# Designing a minibinder for Aste57867_9441

A protein surface that mixes hydrocarbon with charged and polar groups poses a double problem: a partner must cover the oily parts while compensating the polar ones for the water they lose. The Aste57867_9441 protein of Aphanomyces stellatus presents such a surface, here to a 93-residue minibinder with two helices joined by a loop.

Target sequence: MSHEVGTFLWAAPEVLKGGKLTVAADIYSFGMLLSELDTHQVPFDGLLTDFGDVMVPMAIVMKVMQGTLRVMPSKECPPPIASLLEACTQFEPSKRPTAAQVLASLTQVAATWGGSE

Starting binder sequence: NKEEAKEVLRYIKRTLKKNAERLRERFEEILEEVKEEEEEEEEEEEEEEEEEKKKRLSYKDWKKMKDIVFRIIERLLKILDEALEELEEEEEE

Co-folded model of the target and the binder:
């Protein structure tokens, strides 16, 4: 049960709508993994409805599909990671970075953190 | 102030370690699924060879992303350890 719920939370909005799995959809899923690194929790953990109830997974999926819910970087998230996270999880698949762009950004972060001492 | 700084650093380190282990498990699951999909496509190719196969991130792509992410995590943990060591050395004076 929790395994199935977790799988939907990483799926791109267009895939949830029945669209094809693409490189852009995989980039979105990677961005959701980055959000876990930032927040230390699974995506949308503990999100509440307007009535104070814990939002059920189907409601989360519906809002993601509609573009009315997306993951947000924490205030403490380092800007390069926050920018990459936001870019990867954009609603429009065409606005998401390519795999090469993601790898370049990650490589630069790795080099910068190693040399910032 | 130094005790508060050490406590924050220990919390960050502990949390990063826990999150890294969870993230590693997710990457391993993804890599396994992608590997199985690529093996299944090879077995089915005799009937569907005409279609372009690269529609998703490959095993190599995911592996590269995983490796770099964990390199970043490893460097962060090292920085945290060094900061904690410096603060503890100052207290022992």
């Amino acid at each position: 049960m929790s395994h199935e719920v977790g799988t939907f939370l990483w799926a791109a909005p267009e895939v949830l709508k029945g669209g094809k799995l693409t490189v852009a959809a995989d980039i979105y899923s990677f961005g959701m993994l980055l959000s876990e690194l930032d927040t230390h929790q699974v995506p949308f953990d503990g999100l509440l409805t307007d009535f104070g109830d814990v939002m059920v997974p189907m409601a989360i999926v519906m809002k993601v599909m509609q573009g009315t819910l997306r993951v947000m970087p924490s205030k403490e998230c380092p800007p390069p990671i926050a920018s990459l996270l936001e870019a990867c999880t954009q609603f429009e698949p065409s606005k998401r970075p390519t795999a090469a762009q993601v790898l370049a950004s990650l490589t630069q972060v790795a080099a910068t953190w190693g040399g910032s001492e | 102030n130094k005790e508060e700084a050490k406590e924050v650093l220990r919390y960050i380190k502990r949390t990063l370690k826990k999150n890294a282990e969870r993230l590693r498990e997710r990457f391993e699951e993804i890599l396994e699924e992608v590997k199985e999909e690529e093996e299944e496509e090879e077995e089915e190719e005799e009937e569907e060879e005409e279609e372009e196969k690269k529609k998703r991130l490959s095993y190599k792509d995911w592996k590269k992303m995983k490796d770099i992410v964990f390199r970043i995590i490893e460097r962060l943990l090292k920085i945290l350890d060094e900061a904690l060591e410096e603060l503890e050395e100052e207290e022992e004076e």

All structures and binding changes described here are computed predictions, not observations. Each candidate is made from the best design so far, and its swaps carry forward only where stated.

1. Phe27, on the binder's first helix, rests against the target's Phe30 and Leu33. As for Phe27 to Asp, the binder ends up with far worse predicted binding. No reliable bound arrangement emerges, probably because a small, charged group is a poor partner for this hydrophobic patch.

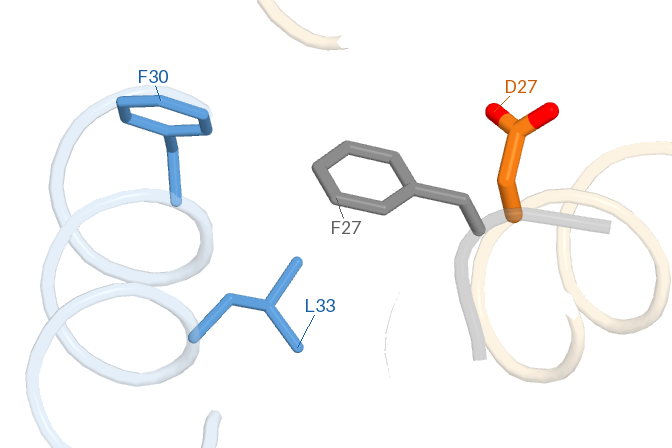
Phe27 to Asp, overlaid on the earlier pose beside target Phe30 and Leu33, with the old side chain gray, the new one orange and target residues blue. The close-ups each come from a single predicted structure, whose polar contacts are dashed; some don't hold up in repeat predictions, and the text doesn't count them.

2. The binder's Leu57 touches target Val23, Asp26 and Ile27, its Trp62 meets target Asp26 and Phe30, and its Leu76 meets target Trp113. With Leu57 to His, Trp62 to His and Leu76 to Tyr, the binder is expected to bind far less avidly. Its placement becomes uncertain. Added polarity may spoil the packing, but no single swap can be blamed.

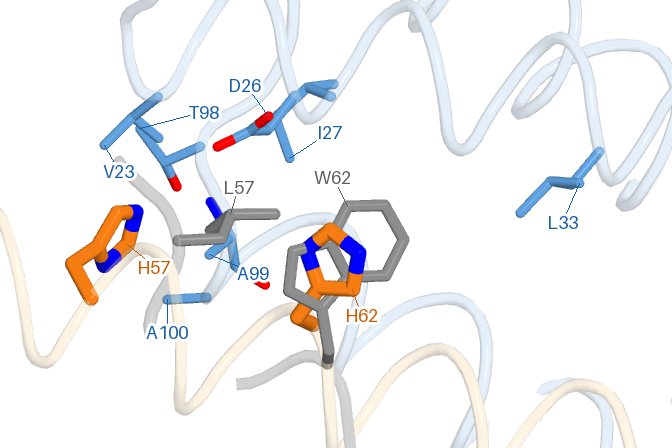
Trp62 to His and Leu57 to His, overlaid on the earlier pose near target Val23, Asp26 and Ile27.

3. Binder Arg26 lies against target Trp10 and Leu33, binder Leu57 sits in the loop as before, and binder Glu82 has no lasting partner. Engineered into the best design so far, Arg26 to Lys, Leu57 to Tyr and Glu82 to Asp greatly loosen predicted binding. No dependable complex results. Tyrosine may be too bulky for the leucine's niche, though its effect is not isolated.

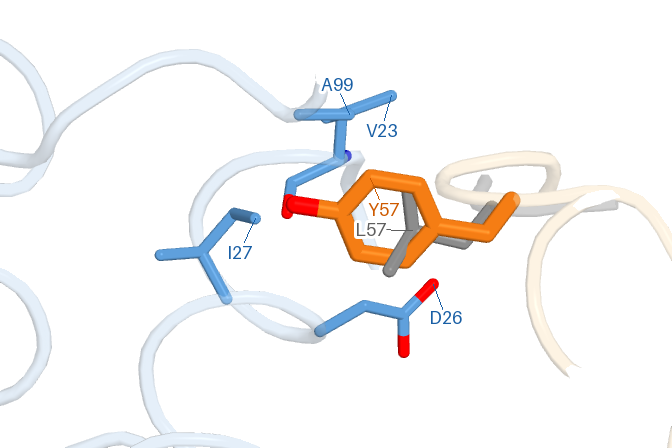
Leu57 to Tyr, overlaid on the earlier pose among target Val23, Asp26, Ile27 and Ala99.

4. On the binder's first helix, Leu16 grazes target Leu37 and Asn19 leans on target His40. Should the binder carry Leu16 to Trp and Asn19 to Ser, its affinity is predicted to rise. The tryptophan covers Leu37 and His40, and both new side chains hydrogen-bond to His40. Broader packing joined to polar pairing plausibly explains the gain, and both swaps are kept.

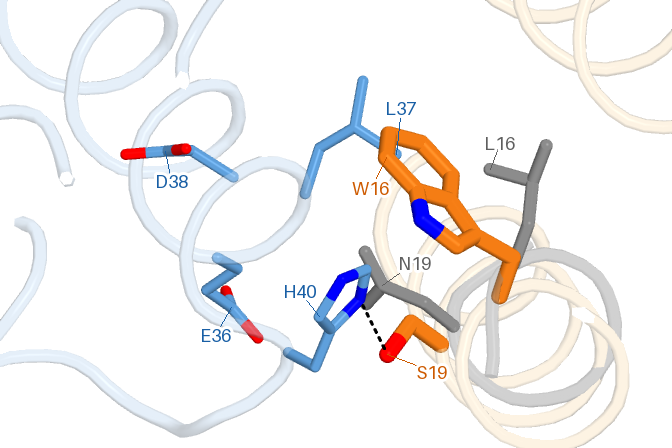
Leu16 to Trp and Asn19 to Ser, with target Glu36, Leu37, Asp38 and His40.

5. The binder's Arg26 and Arg56 form salt bridges with target Glu36 and Asp26, respectively. After Arg26 to Lys and Arg56 to His, computed affinity is reduced. Lysine still lies against target Trp10 and Leu33, but histidine only skims the surface. Both bridges disappear, which is the likely cost.

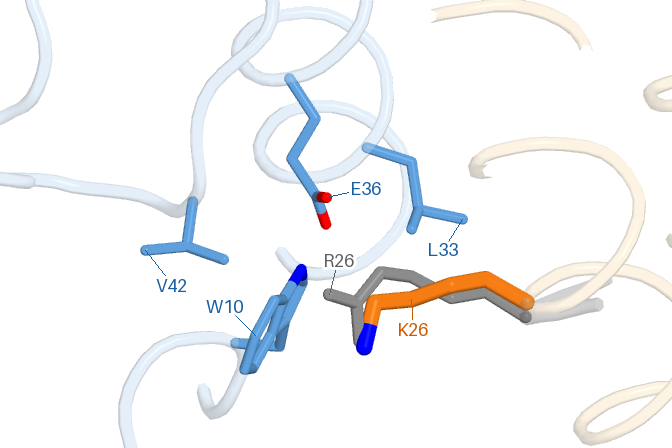
Arg26 to Lys, with target Trp10, Leu33, Glu36 and Val42.

6. Binder Phe27 covers target Phe30 and Leu33, while binder Arg56 pairs with target Asp26. As for Phe27 to His with Arg56 to Leu, modelled binding ends up far worse. The binder cannot be placed with confidence. Putting a polar ring on a greasy patch and hydrocarbon beside a charge could each contribute.

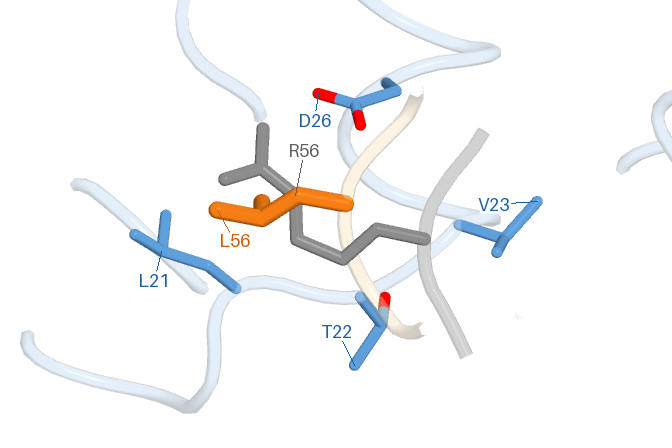
Arg56 to Leu, with target Leu21, Thr22, Val23 and Asp26.

7. Leu76, on the binder's second helix, presses against target Trp113. With Leu76 to Ile, the prediction is that the binder may well bind more avidly. Isoleucine hardly reaches Trp113, while the binder's distant Leu57 regains contact with target Val23. These contacts do not clearly explain the gain. The swap is kept.

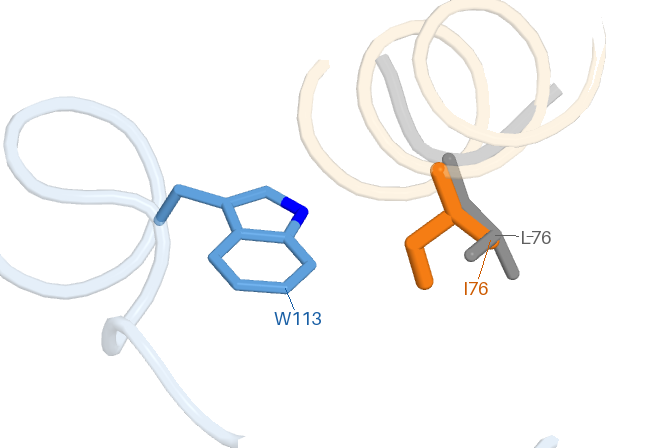
Leu76 to Ile, beside target Trp113.

8. Binder Leu23 touches target Leu33 and Leu37, binder Arg56 bridges to target Asp26, and binder Ile72 meets target Val109 and Ala110. Introduced together, Leu23 to Met, Arg56 to Ile and Ile72 to Leu loosen predicted binding. Both helical positions retain their partners, and Leu72 adds target Trp113. The vanished salt bridge is a plausible cause, although binder Met65 also leaves target Val102.

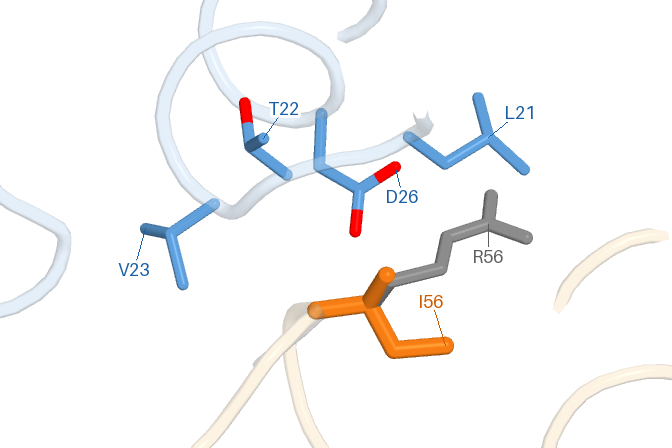
Arg56 to Ile, with target Leu21, Thr22, Val23 and Asp26.

9. Binder Thr15 contacts target His40, binder Ile68 contacts target Leu106, and binder Ile76 brushes target Trp113. Should the binder carry Thr15 to Gln, Ile68 to Leu and Ile76 to Gln, its computed affinity rises sharply. Gln15 gains a backbone hydrogen bond with His40, Leu68 extends to target Thr107, and Gln76 hydrogen-bonds to Trp113, which binder Trp16 now also touches. Together these apparently outweigh some packing lost by binder Leu57 and Val69. All three swaps are kept.

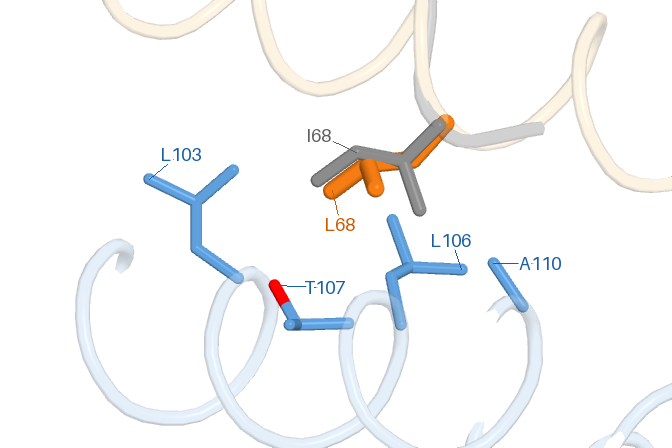
Ile68 to Leu, with target Leu103, Leu106, Thr107 and Ala110.

10. Binder Asp61 skims target Ala99 and Leu103, and binder Met65 nestles among target Phe30, Val102, Leu103 and Leu106. Binder Arg75 hydrogen-bonds to the target backbone at Ala110 and Ala111. After Asp61 to Glu, Met65 to Phe and Arg75 to Lys, predicted affinity is essentially unchanged. Glutamate stays peripheral and lysine keeps the backbone bonds. Phenylalanine adds target Ile27 and Ala99, but the wider contact brings no evident net benefit.

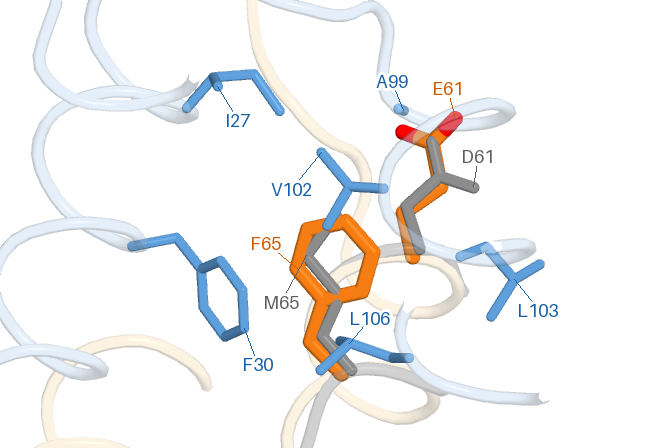
Met65 to Phe and Asp61 to Glu, with target Ile27, Phe30, Ala99, Val102, Leu103 and Leu106.

11. Along the binder's second helix, Val69 meets target Phe30, Ile72 meets target Val109, Ala110 and Trp113, and Arg75 holds the target backbone. As for Val69 to Gln, Ile72 to Val and Arg75 to Ala, predicted binding ends up far worse. Valine keeps the isoleucine's partners, but glutamine shifts to target Leu37, alanine forfeits the backbone bonds, and packing thins elsewhere. The damage may have several sources.

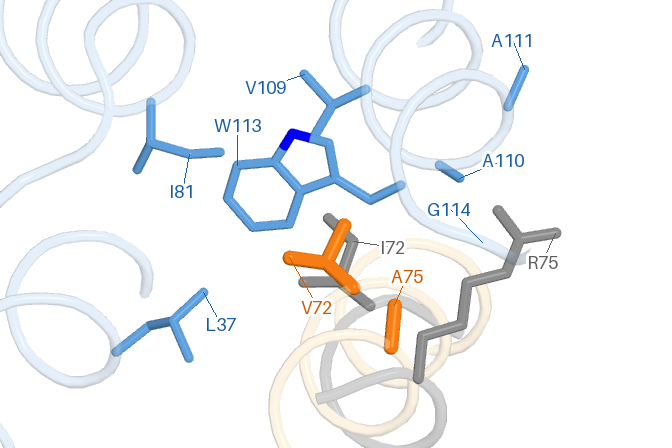
Ile72 to Val and Arg75 to Ala, with target Val109, Ala110, Ala111 and Trp113.

12. Binder Lys55 pairs backbone to backbone with target Val23, and binder Arg71 rests on target Ala110. With Lys55 to Gly and Arg71 to Glu, the binder is expected to bind much as before. Both contacts survive, presumably because neither requires a positive side chain.

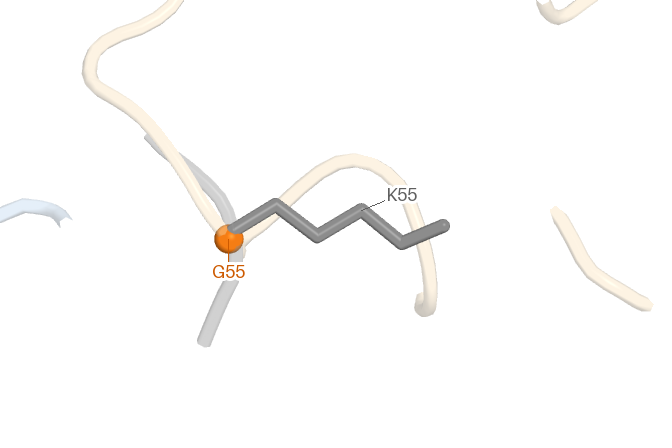
Lys55 to Gly, with no target residue near enough to draw.

13. Binder Phe27 covers target Phe30 and Leu33, binder Lys54 grazes target Val23, and binder Arg75 bonds to the target backbone. Built into the best design so far, Phe27 to Val, Lys54 to Leu and Arg75 to Met loosen modelled binding. Leucine finds target Lys20, but valine loses Phe30 and scarcely reaches Leu33, while methionine keeps only its packing on target Trp113. The missing ring, the missing hydrogen bonds or both may be responsible.

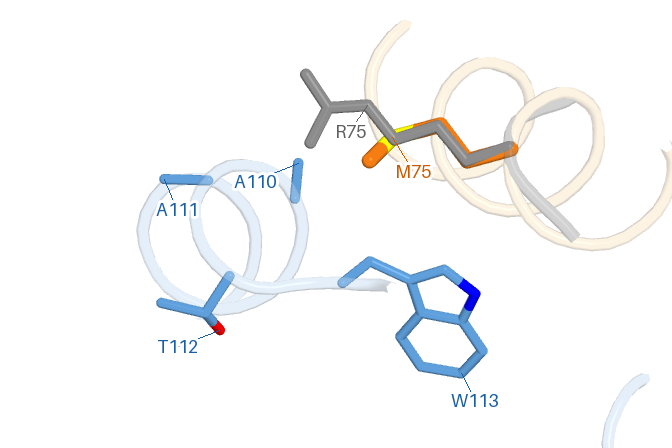
Arg75 to Met, with target Ala110, Ala111, Thr112 and Trp113.

14. Binder Arg71 lies against target Ala110. Should the binder carry Arg71 to His, its predicted affinity holds about steady. Histidine makes the same contact, suggesting an undemanding position. Binder Arg75 loses its bond to target Ala111 at no apparent cost.

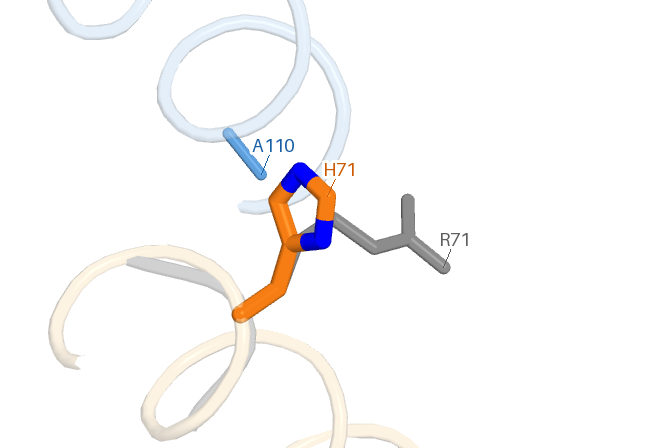
Arg71 to His, beside target Ala110.

15. Leu84, on the binder's second helix, makes no persistent contact with the target. After Leu84 to Ile, computed affinity is practically unchanged. Isoleucine likewise stays out of the interface, which probably explains the indifference.

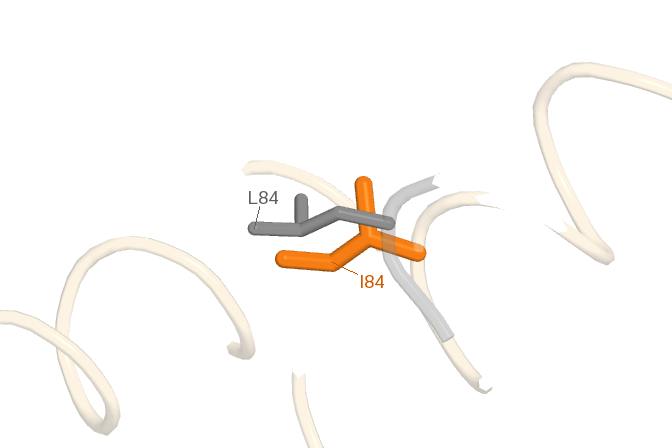
Leu84 to Ile, with no target residue near enough to draw.

16. Binder Gln76 hydrogen-bonds to target Trp113. As for Gln76 to Leu, the binder ends up with worse predicted binding. Leucine touches the ring but cannot supply the bond. Binder Trp16 also parts from Trp113, and binder Arg22 loses its salt bridge to target Glu36, suggesting that the amide helps seat the wider interface.

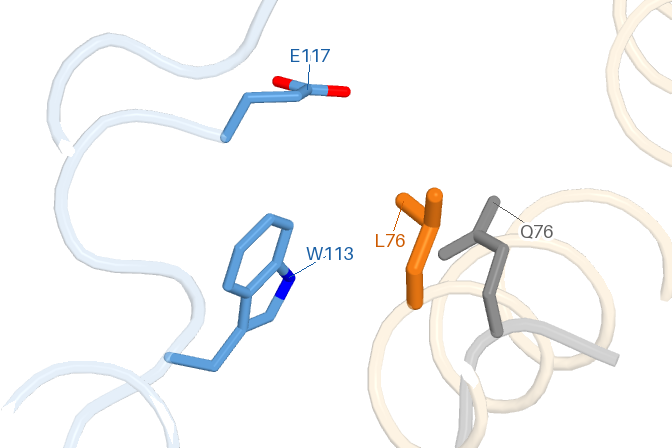
Gln76 to Leu, with target Trp113 and Glu117.

The best design overall is candidate 9, predicted to bind far better than the start. It carries Thr15 to Gln, Leu16 to Trp, Asn19 to Ser, Ile68 to Leu and, by way of isoleucine, Leu76 to Gln.

Final binder sequence: NKEEAKEVLRYIKRQWKKSAERLRERFEEILEEVKEEEEEEEEEEEEEEEEEKKKRLSYKDWKKMKDLVFRIIERQLKILDEALEELEEEEEE

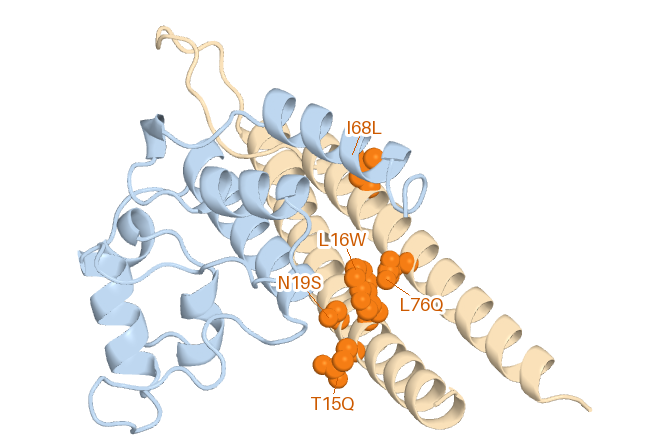
The final complex, with the target pale blue, the binder pale orange and side chains that differ from the start as orange spheres.

The predictions favor a hydrophobic center bordered by well-matched polar groups. The binder's Leu23, Phe27, Leu57, Trp62, Met65, Leu68, Val69 and Ile72 cover the target's helices around Phe30, Leu33 and Leu106. At the border, the favored binder offers Gln15, Trp16 and Ser19 to target His40, Arg56 to target Asp26, arginine or lysine at position 75 to the target backbone near Ala110, and Gln76 to target Trp113.

Single swaps argue against aspartate at binder position 27 and leucine at 76. Combined swaps caution, less directly, against shrinking the central side chains or making them polar, and against removing the positive groups at 56 and 75. Binder positions 55, 71 and 84 appear to leave room for variation.